The target is the bacterial enzyme 2-amino-1-hydroxyethylphosphonate dioxygenase (glycine-forming).

Target sequence: MPTPAQIIDSTFALYAHHGSDDYIGEAITQLEHMSQAAQLAMAEGFDDEVVLAAFFHDIGHLCGGDASMGGYGVVSHERIGAEYLRRCGFGERMARLVQYHVEAKRYLTLRQAGYYQRLSEASRRTLEYQGGVMSEAEADAFERDPLFEVSLRMREWDERAKEVGVPVVDLDGLKQRALALL

Starting antibody Fv, with heavy and light chains each numbered sequentially: VH: QVQLVQSGGEVKKPGASVKVSCKASGYNITASVISWVRQAPGQGLEWMGWILPSDGFTKYAQKVQGRVSMTIDTHTSTANMELRSLRSDDTAVYYCAKGPDFDDDDGDYTNLEVWGQGTTVTVSS VL: DVVMTQSPLSLPVTLGQPASISCRSSQSILDSDGNYLLSWFQQRPGQSPRRLIYKVSNRASGVPDRFSGSGSGTDFTLKISRVEAEDVGVYYCMQDYYLPLTFGGGTKVEIK

The predicted pose of the binder on its target:
């Protein structure tokens, strides 16, 4: 059984090995994208579980899934990432926030007028692979989820985390925060 | 400049279908959302739905869901709205309207910037 | 659905005098960039609607500067500083943040 420290080292090693890969359709790396999402969560004053959910939200792209969304990333990366974090011993709240960042996209496409047009080409192209626009019933259920409001914030950070030239977050600091949650 | 010119008015019986066309000129039809809005006699404005011409993505208002189809013919720069199973309360003026072009410098996505002249559809028994 | 409530429903005005129309949304229409997505439309008798104002206070191209918009939160106002005969018609607010797009019930402006 790996120790919490070994789990954290293995998890962050995914970023060291694969995190310099290009974030698909953008001028930044996977690490830069996820680092910026974490920084946005910290700037808004969220707790460490949310901050780390933002940092880990695309970790499923780093986990080596086999299927591709027509060159736009790993099919079901949000579920792969959520399951990876569960296997690491992180709480259900973090895993659900990671999984729900795709559900939030599906929801906002249904409910928010300008949302679809503001999506990147990659995010628009992948919508069908991710289940498409939410049904009214799915949206009603999602609105009742305790994580609904935070999931919408997660999606906003995901959409905004595309700035060129932003320094990567203090990774040693994030490791310590993650260790404390295990 | 930018114009949306709609097809002529129609008189229909209950249960029939109507197709209203909206021809765009002065811009690339794939560059913005096309919405359809209707107005029953003496009443206010009701949004029916929209289509993104670049990929055909649509969203319909729930009241007309299942009876409406919105399509684009990019070759003729024409948006079409078909309403099926007409009822007398579908009697209205039907408008197409476009939002601003995507990738404008200001990133503005506000809807219903430019309107067609309207198409009167009368459904009478 | 977001409900847009306009007042008054009917607004008789004297030529050359100011006019003010109120609109209230049933929930916030503030986007992530800090803009309230509220538009105003004018419909003259027998004509299609024309957008006057978007994002609360931005005049659309060709709209005279006697039209102005203001507001924040859920409360918004269209003002006409000096009403002219051509301003007769029905005015609608619309929220542009949530789907479905929803309009207020309209305010009919008439010359007394």
């Amino acid at each position: 059984m790996p120790t919490p420290a070994q789990i954290i080292d293995s998890t962050f090693a995914l970023y060291a090995h694969h995190g310099s890969d290009d974030y698909i359709g953008e001028a930044i790396t996977q690490l830069e994208h996820m680092s910026q999402a974490a920084q946005l969560a910290m700037a808004e004053g969220f707790d460490d579980e949310v901050v780390l959910a933002a940092f880990f939200h695309d970790i499923g792209h780093l986990c080596g899934g086999d299927a591709s969304m027509g060159g736009y990333g790993v099919v079901s990366h949000e579920r792969i990432g959520a399951e990876y974090l569960r296997r690491c011993g992180f709480g259900e709240r973090m895993a659900r926030l990671v999984q729900y960042h795709v559900e939030a996209k599906r929801y906002l496409t249904l409910r928010q007028a300008g949302y679809y047009q503001r999506l990147s080409e990659a995010s628009r192209r992948t919508l069908e692979y991710q289940g498409g626009v939410m049904s009214e019933a799915e949206a009603d259920a999602f609105e009742r989820d305790p994580l609904f409001e935070v999931s919408l914030r997660m999606r906003e950070w995901d959409e905004r985390a595309k700035e060129v030239g932003v320094p990567v977050v203090d990774l040693d600091g994030l490791k310590q925060r993650a260790l404390a949650l295990l | 400049q930018v114009q949306l010119v709609q097809s002529g008015g129609e008189v229909k019986k209950p249960g029939a279908s109507v197709k209203v066309s909206c021809k765009a000129s002065g811009y690339n039809i794939t560059a913005s959302v096309i919405s359809w809005v209707r107005q029953a006699p003496g009443q206010g404005l009701e949004w029916m739905g929209w289509i993104l011409p670049s990929d055909g993505f649509t969203k319909y208002a729930q009241k007309v869901q299942g009876r409406v189809s919105m399509t684009i013919d990019t070759h003729t720069s024409t948006a079409n709205m078909e309403l099926r199973s007409l009822r007398s309360d579908d009697t209205a003026v039907y408008y197409c309207a476009k939002g601003p072009d995507f990738d404008d410098d200001d990133g503005d996505y506000t809807n219903l910037e430019v309107w067609g002249q309207g198409t009167t559809v009368t459904v009478s028994s | 659905d977001v409900v847009m409530t306009q007042s008054p429903l009917s607004l008789p005005v004297t030529l050359g005098q100011p006019a003010s129309i109120s609109c209230r949304s049933s929930q916030s229409i503030l986007d992530s960039d800090g803009n309230y997505l509220l538009s105003w439309f004018q419909q003259r008798p027998g004509q299609s609607p024309r957008r006057l104002i978007y994002k609360v206070s931005n005049r659309a191209s060709g709209v005279p500067d006697r039209f102005s918009g203001s507001g924040s939160g859920t409360d918004f106002t269209l003002k006409i500083s000096r009403v002219e005969a051509e301003d007769v018609g029905v005015y609608y607010c619309m929220q542009d943040y949530y789907l479905p797009l929803t309009f207020g019930g309209g305010t009919k402006v008439e010359i007394k």

All structures and binding outcomes described here are computed predictions, and none has been tested by experiment.

When light Leu99 to Val is introduced into CDR-L3 of the starting design, predicted binding declines sharply. The leucine rests against target Gln112 and Ala113 while its backbone hydrogen bonds to that of target Arg111. With valine, the antibody cannot be placed reliably on the target. Valine is shorter and branches closer to the main chain, so it may disturb both the packing and the backbone pairing. The starting design remains the parent.

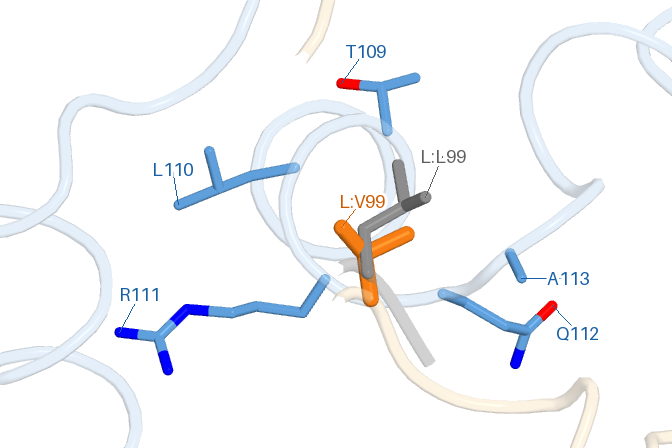
Light Leu99 to Val beside target Thr109 through Ala113, with the old side chain in gray, the new one in orange and target residues in blue. These views use one predicted model apiece and draw its polar contacts as dashes; the text goes by what most predictions agree on, which may be fewer bonds.

Following heavy Asp108 to Gly in CDR-H3 and light Tyr98 to His in CDR-L3, the antibody is predicted to bind more strongly. Heavy position 108 has no stable contact before or after. Light Tyr98 only grazes target Arg111, Gln112 and Ala113, and histidine stays similarly peripheral, near Arg111 and Ala113. These contacts do not explain the gain or assign it to either mutation. Both are carried forward.

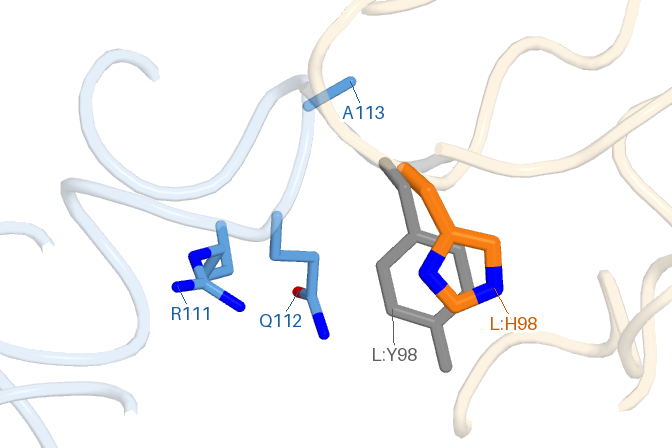
Light Tyr98 to His, with target Arg111, Gln112 and Ala113.

Combining heavy Asp55 to Phe in CDR-H2 with light Leu101 to Ala in CDR-L3 severely hurts predicted binding. In the parent, heavy Asp55 lies against target Tyr116 and hydrogen bonds to it, whereas light Leu101 just brushes target Ala113. The variant yields no dependable complex. Phenylalanine cannot supply that hydrogen bond, and alanine may leave the light-chain loop poorly supported, so either could be responsible. Neither is kept.

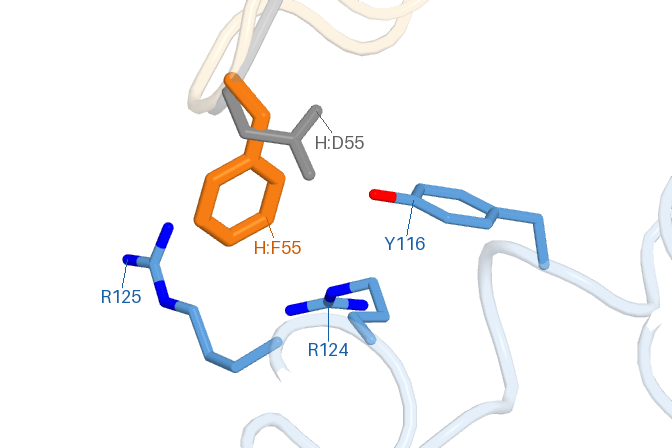
Heavy Asp55 to Phe, superposed on the parent's pose, with target Tyr116, Arg124 and Arg125.

In the variant carrying heavy Phe57 to Val and light Tyr97 to Asn, modelled recognition is far poorer than in the parent. Heavy Phe57, in CDR-H2, packs against target Thr109, Tyr116 and Val133. Light Tyr97, in CDR-L3, both packs against and hydrogen bonds to target Gln112, and pairs its backbone with that of target Ala113. No convincing binding mode survives the pair of mutations, plausibly because too much aromatic surface is removed, and the parent stands.

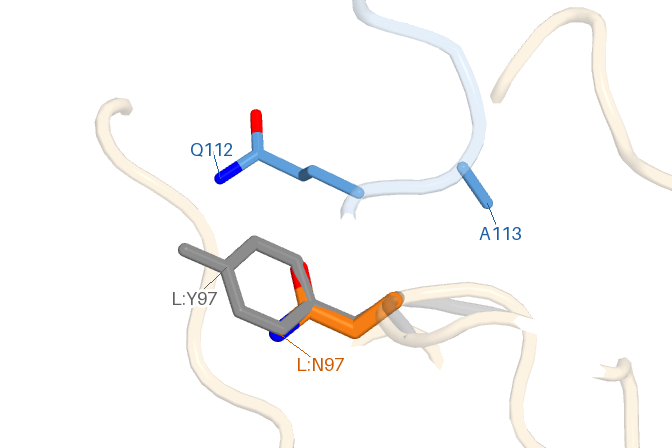
Light Tyr97 to Asn, superposed on the parent's pose, with target Gln112 and Ala113.

When heavy Phe102 to Tyr is introduced into CDR-H3, predicted binding holds roughly steady. Phenylalanine packs against target Gln117, while tyrosine makes only glancing contact with it. The added hydroxyl finds no evident partner, and the looser packing appears to cost little. Phenylalanine is retained.

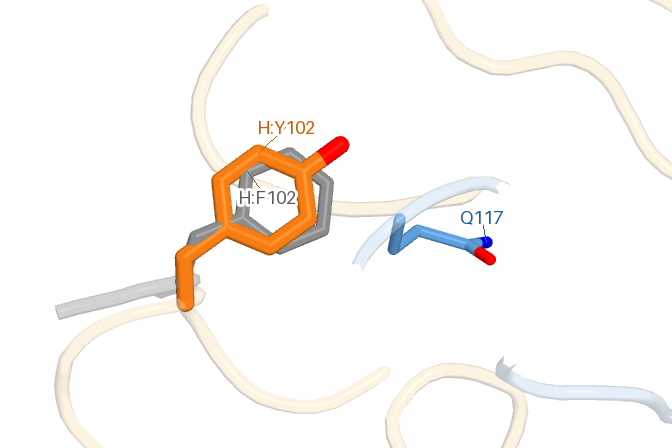
Heavy Phe102 to Tyr, with target Gln117.

Following light Ser32 to Phe in CDR-L1, the antibody is expected to bind more strongly. Serine touches target Glu156 and hydrogen bonds to it. Phenylalanine gives up that bond but lies against both Arg153 and Glu156 on a target helix. Although these residues end in charged groups, their aliphatic stems offer a surface for a ring, and covering it is probably worth more than a hydrogen bond that water can replace. This variant becomes the parent.

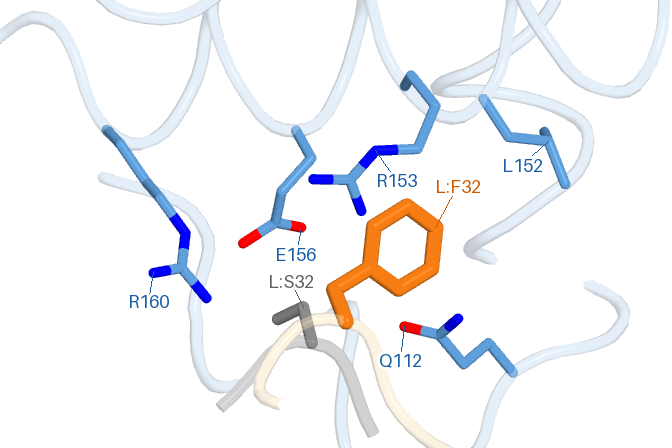
Light Ser32 to Phe, with target residues including Arg153, Glu156 and Arg160.

The light His98 to Tyr reversion is essentially neutral for predicted binding. Tyrosine regains a marginal contact with target Gln112, and both residues skim target Arg111 and Ala113. This indifference suggests that the earlier gain owes more to heavy Asp108 to Gly, perhaps through greater loop freedom or the removal of a charge from a very acidic CDR-H3. Light His98 stays.

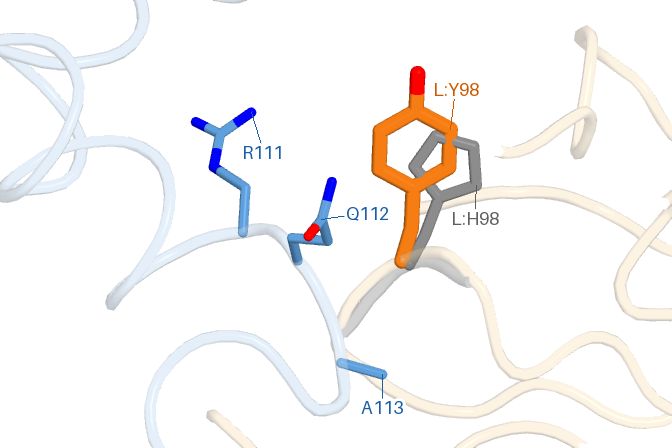
Light His98 to Tyr, with target Arg111, Gln112 and Ala113.

In the heavy Leu52 to Tyr variant, computed recognition is about equal to that of the parent. This CDR-H2 leucine contacts target Tyr116, and the larger tyrosine reaches target Gln117 as well. Meanwhile, heavy Tyr109 loses its packing against target Arg118. The gain and loss may offset one another, and the mutation is not adopted.

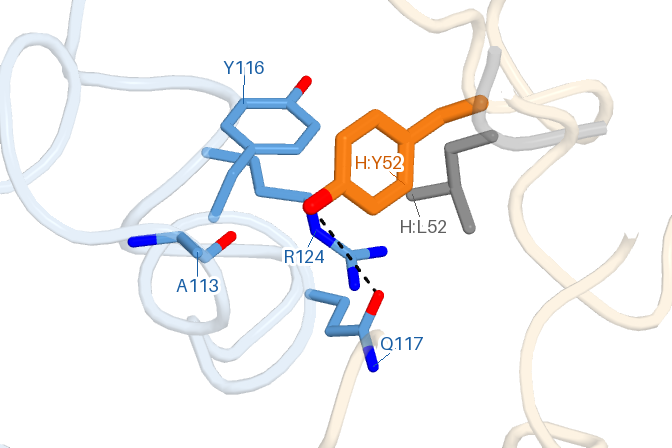
Heavy Leu52 to Tyr, with target Ala113, Tyr116, Gln117 and Arg124.

When heavy Asn111 to His is introduced into CDR-H3, predicted binding improves. Asparagine makes no lasting contact with the target, but histidine settles against target Ala113 and hydrogen bonds to target Gln117. The imidazole ring reaches slightly farther while remaining able to donate or accept a hydrogen bond, which probably suits the glutamine. Heavy His111 joins the parent.

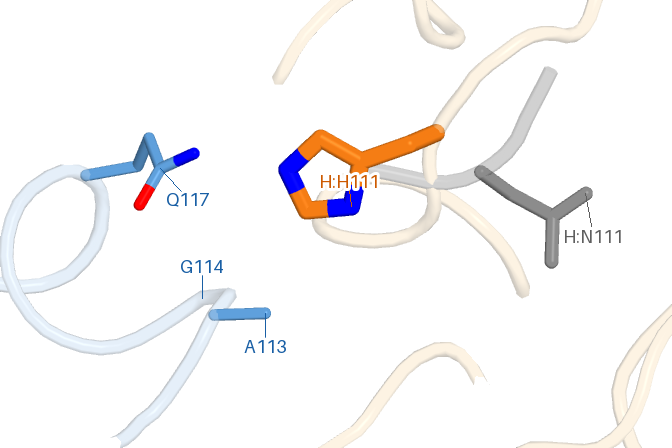
Heavy Asn111 to His, with target Ala113, Gly114 and Gln117.

Following heavy Tyr109 to Trp in CDR-H3 and light Asp33 to Phe in CDR-L1, the antibody is predicted to bind far more weakly. Heavy Tyr109 lies against target Gln117 and Arg118, and light Asp33 forms a salt bridge with target Arg160. The variant has no trustworthy placement. Phenylalanine cannot pair with the arginine as a carboxylate does, and the bulkier indole may fit poorly, but the effects cannot be separated. Both mutations are discarded.

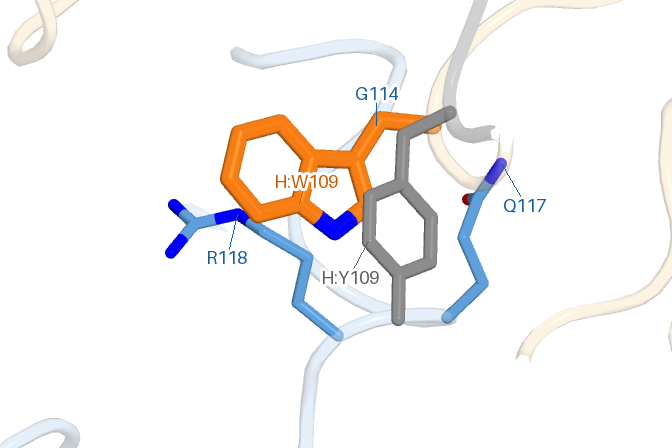
Heavy Tyr109 to Trp, with target Gly114, Gln117 and Arg118.

Pairing heavy Leu52 to Asp with light Leu99 to Asn is about neutral for modelled binding. Heavy Asp52 preserves the contact with target Tyr116, adding a hydrogen bond to target Gln117 and a salt bridge to target Arg124, which heavy Ser54 and Asp55 now engage too. Light Asn99 keeps the backbone bond to target Arg111 and adds a hydrogen bond to the backbone of target Leu110, but no longer packs against target Gln112.

Elsewhere, heavy Trp50 parts from target Tyr116, heavy Lys59 parts from target Leu110, and heavy His111 loses its bond to target Gln117. The new polar contacts seem merely to compensate for those displaced, and the parent is unchanged.

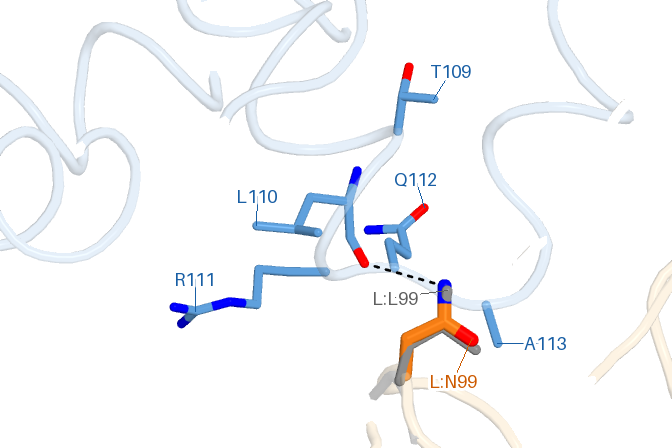
Light Leu99 to Asn, with target Thr109 through Ala113.

In the variant combining light Val56 to Ala with light Leu99 to Asn, predicted recognition is improved over the parent. Light position 56, in CDR-L2, has no stable target contact with either residue. Light Asn99 gives up leucine's packing against target Gln112 and Ala113, retains both packing and backbone pairing with target Arg111, and again bonds to the backbone of target Leu110.

Heavy Leu52 now packs against target Arg124, heavy Asp55 forms a salt bridge with it, and heavy Lys59 trades contact with target Leu110 for a hydrogen bond to the backbone of target Thr109. Heavy Phe57 and Phe102 release target Thr109 and Gln117, respectively. An amide that satisfies exposed target backbone is a plausible source of the gain, although neither mutation is tested alone. Both pass into the parent.

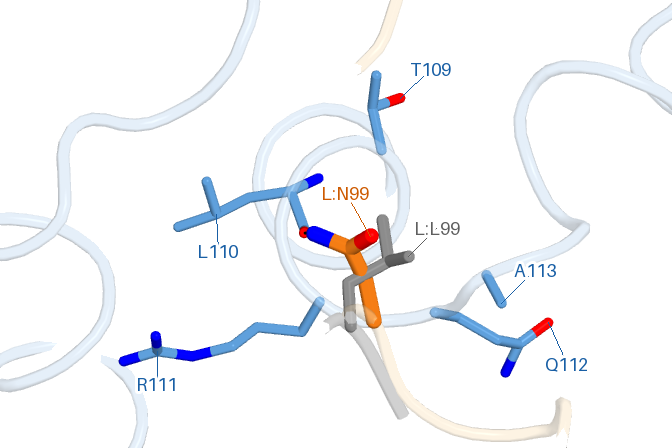
Light Leu99 to Asn beside target Thr109, Leu110, Arg111, Gln112 and Ala113.

When light Tyr97 to Asn is introduced on its own, predicted binding declines. The backbone bond to target Ala113 persists, but the packing and hydrogen bond with target Gln112 disappear, presumably because asparagine is too short. Heavy-chain packing also shifts, and heavy Lys59 and Gly108 lose hydrogen bonds to target Thr109 and Arg118, respectively. The tyrosine side chain thus appears to matter in itself, and it is kept.

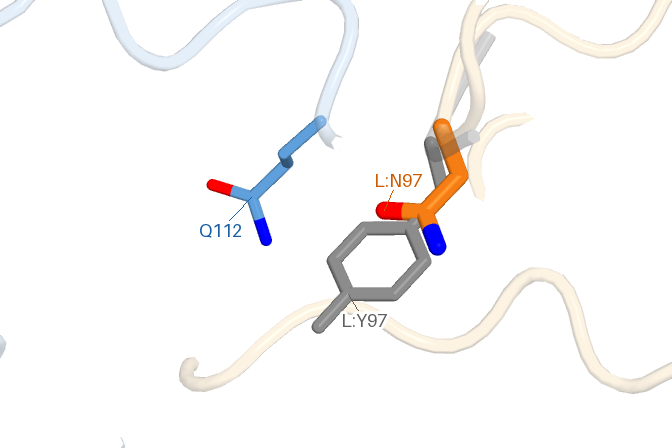
Light Tyr97 to Asn, with target Gln112.

Following heavy Asp55 to Glu and heavy Phe57 to Trp, the antibody is expected to bind much more weakly. Glutamate still hydrogen bonds to target Tyr116, but lacks aspartate's packing there and its salt bridge to target Arg124. Tryptophan touches target Val133 but, unlike phenylalanine, misses Tyr116. Heavy Trp50 and Leu52 also lose contacts, and gains such as a salt bridge from heavy Lys59 to target Glu136 do not compensate. Both mutations conserve chemistry while adding size, suggesting that this part of CDR-H2 fits closely. Neither is retained.

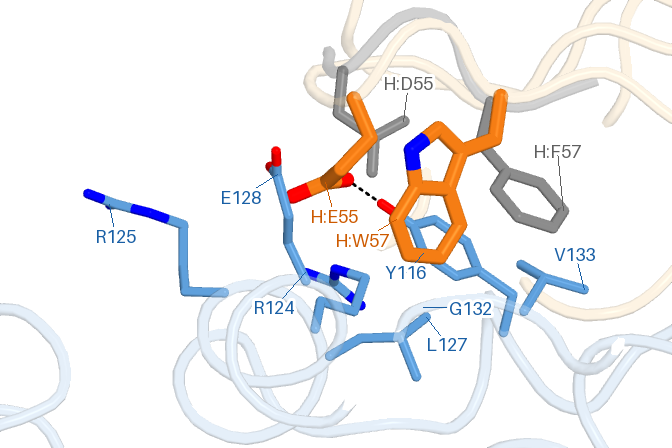
Heavy Asp55 to Glu and Phe57 to Trp, with the parent superposed on the variant's pose, near target residues including Tyr116, Arg124 and Val133.

The heavy His111 to Asn reversion hurts predicted binding. Histidine's hydrogen bond to target Gln117 is lost, and asparagine again finds no consistent partner. The bonds from heavy Lys59 to target Thr109 and heavy Gly108 to target Arg118 also lapse, although some packing returns elsewhere. This agrees with the forward mutation, and histidine remains.

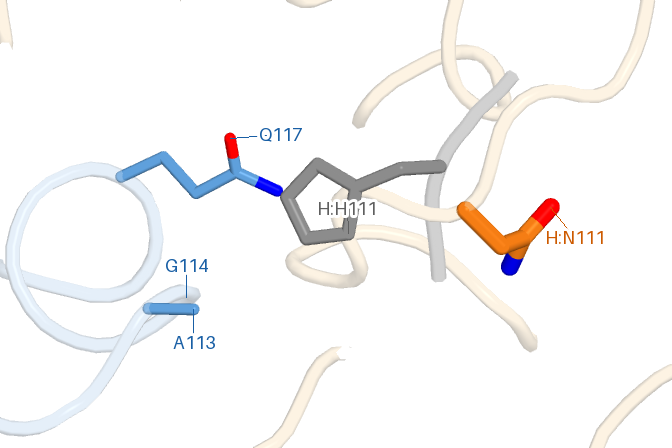
Heavy His111 to Asn, with target Ala113, Gly114 and Gln117.

In the heavy Ser54 to Gly variant, computed recognition is far poorer than in the parent. This CDR-H2 serine only skims target Arg124, and glycine has no stable contact, so direct interactions hardly explain the size of the loss. However, heavy Trp50 moves from target Tyr116 and Gln117, and heavy Leu52 leaves target Arg124, while other contacts form elsewhere. Glycine may loosen the loop that positions these side chains. Serine is kept.

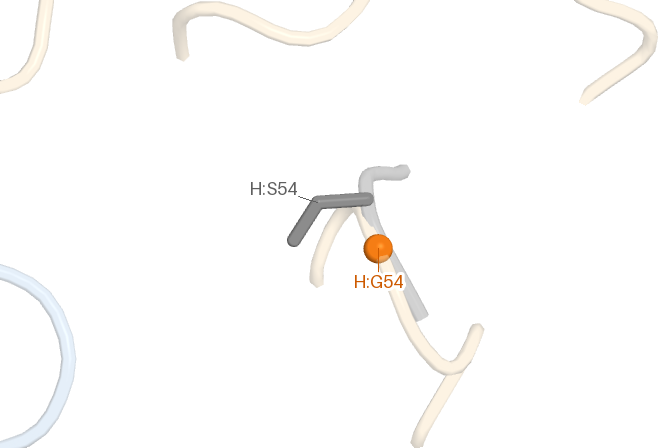
Heavy Ser54 to Gly, with the parent superposed on the variant's pose and no target residue near enough to draw.

When light Asn99 to Lys is introduced, predicted binding falls steeply. Asparagine lies against target Arg111 and bonds to the backbones of target Leu110 and Arg111, whereas lysine gives no reliable complex. A long cationic side chain may be unwelcome beside the arginine. Shape could also matter, since the tolerated leucine and asparagine both branch at the gamma carbon, while valine and lysine do not. The mutation is dropped.

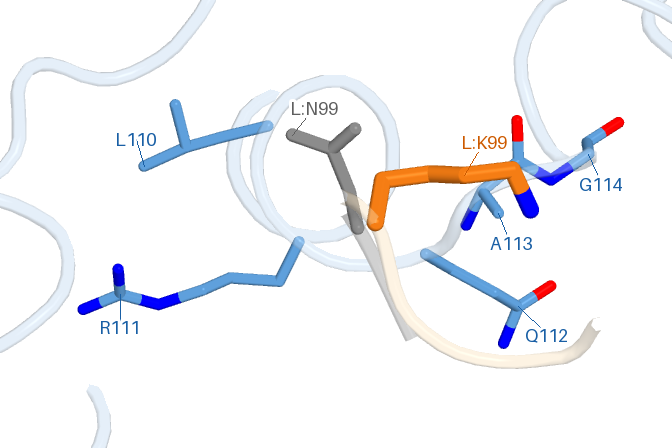
Light Asn99 to Lys, superposed on the parent's pose, with target Leu110 through Gly114.

The best design overall carries heavy Asp108 to Gly and Asn111 to His, together with light Ser32 to Phe, Val56 to Ala, Tyr98 to His and Leu99 to Asn. Its interface is modelled with confidence, and its predicted binding is far better than that of the starting antibody.

Final sequence: VH: QVQLVQSGGEVKKPGASVKVSCKASGYNITASVISWVRQAPGQGLEWMGWILPSDGFTKYAQKVQGRVSMTIDTHTSTANMELRSLRSDDTAVYYCAKGPDFDDDDGGYTHLEVWGQGTTVTVSS VL: DVVMTQSPLSLPVTLGQPASISCRSSQSILDFDGNYLLSWFQQRPGQSPRRLIYKASNRASGVPDRFSGSGSGTDFTLKISRVEAEDVGVYYCMQDYHNPLTFGGGTKVEIK

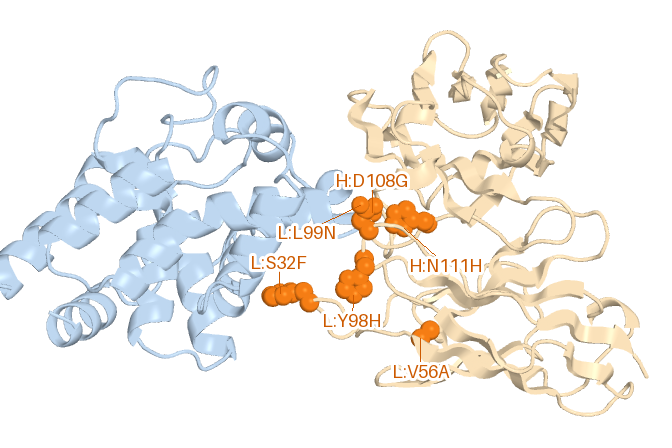
The whole final complex, with the target in pale blue, the antibody in pale orange and side chains that differ from the start as orange spheres.

Taken together, the predictions favor a binder that holds target Thr109 through Arg118 with both chains. On the light chain, this means the reach of Tyr97 toward target Gln112 and a compact, gamma-branched residue at position 99, where asparagine can bond to the target backbone. Light position 32 benefits from an aromatic ring against target Arg153 and Glu156, next to the salt bridge from light Asp33 to target Arg160.

On the heavy chain, the favored arrangement surrounds target Tyr116 with hydrophobic Trp50, Leu52 and Phe57, while the short, acidic Asp55 engages target Tyr116 and Arg124. Heavy His111 supplies a hydrogen bond to target Gln117, and heavy Gly108 and Tyr109 meet target Arg118. Light position 98 and heavy position 102 tolerate the ring exchanges tried.

The predictions disfavor valine or lysine at light 99, asparagine at light 97 and glycine at heavy 54. Less certainly, because the evidence comes from paired mutations, they also argue against resizing heavy 55, 57 or 109 and against replacing the interface aspartates with phenylalanine. Added contacts bring little predicted benefit when they merely displace equally useful ones.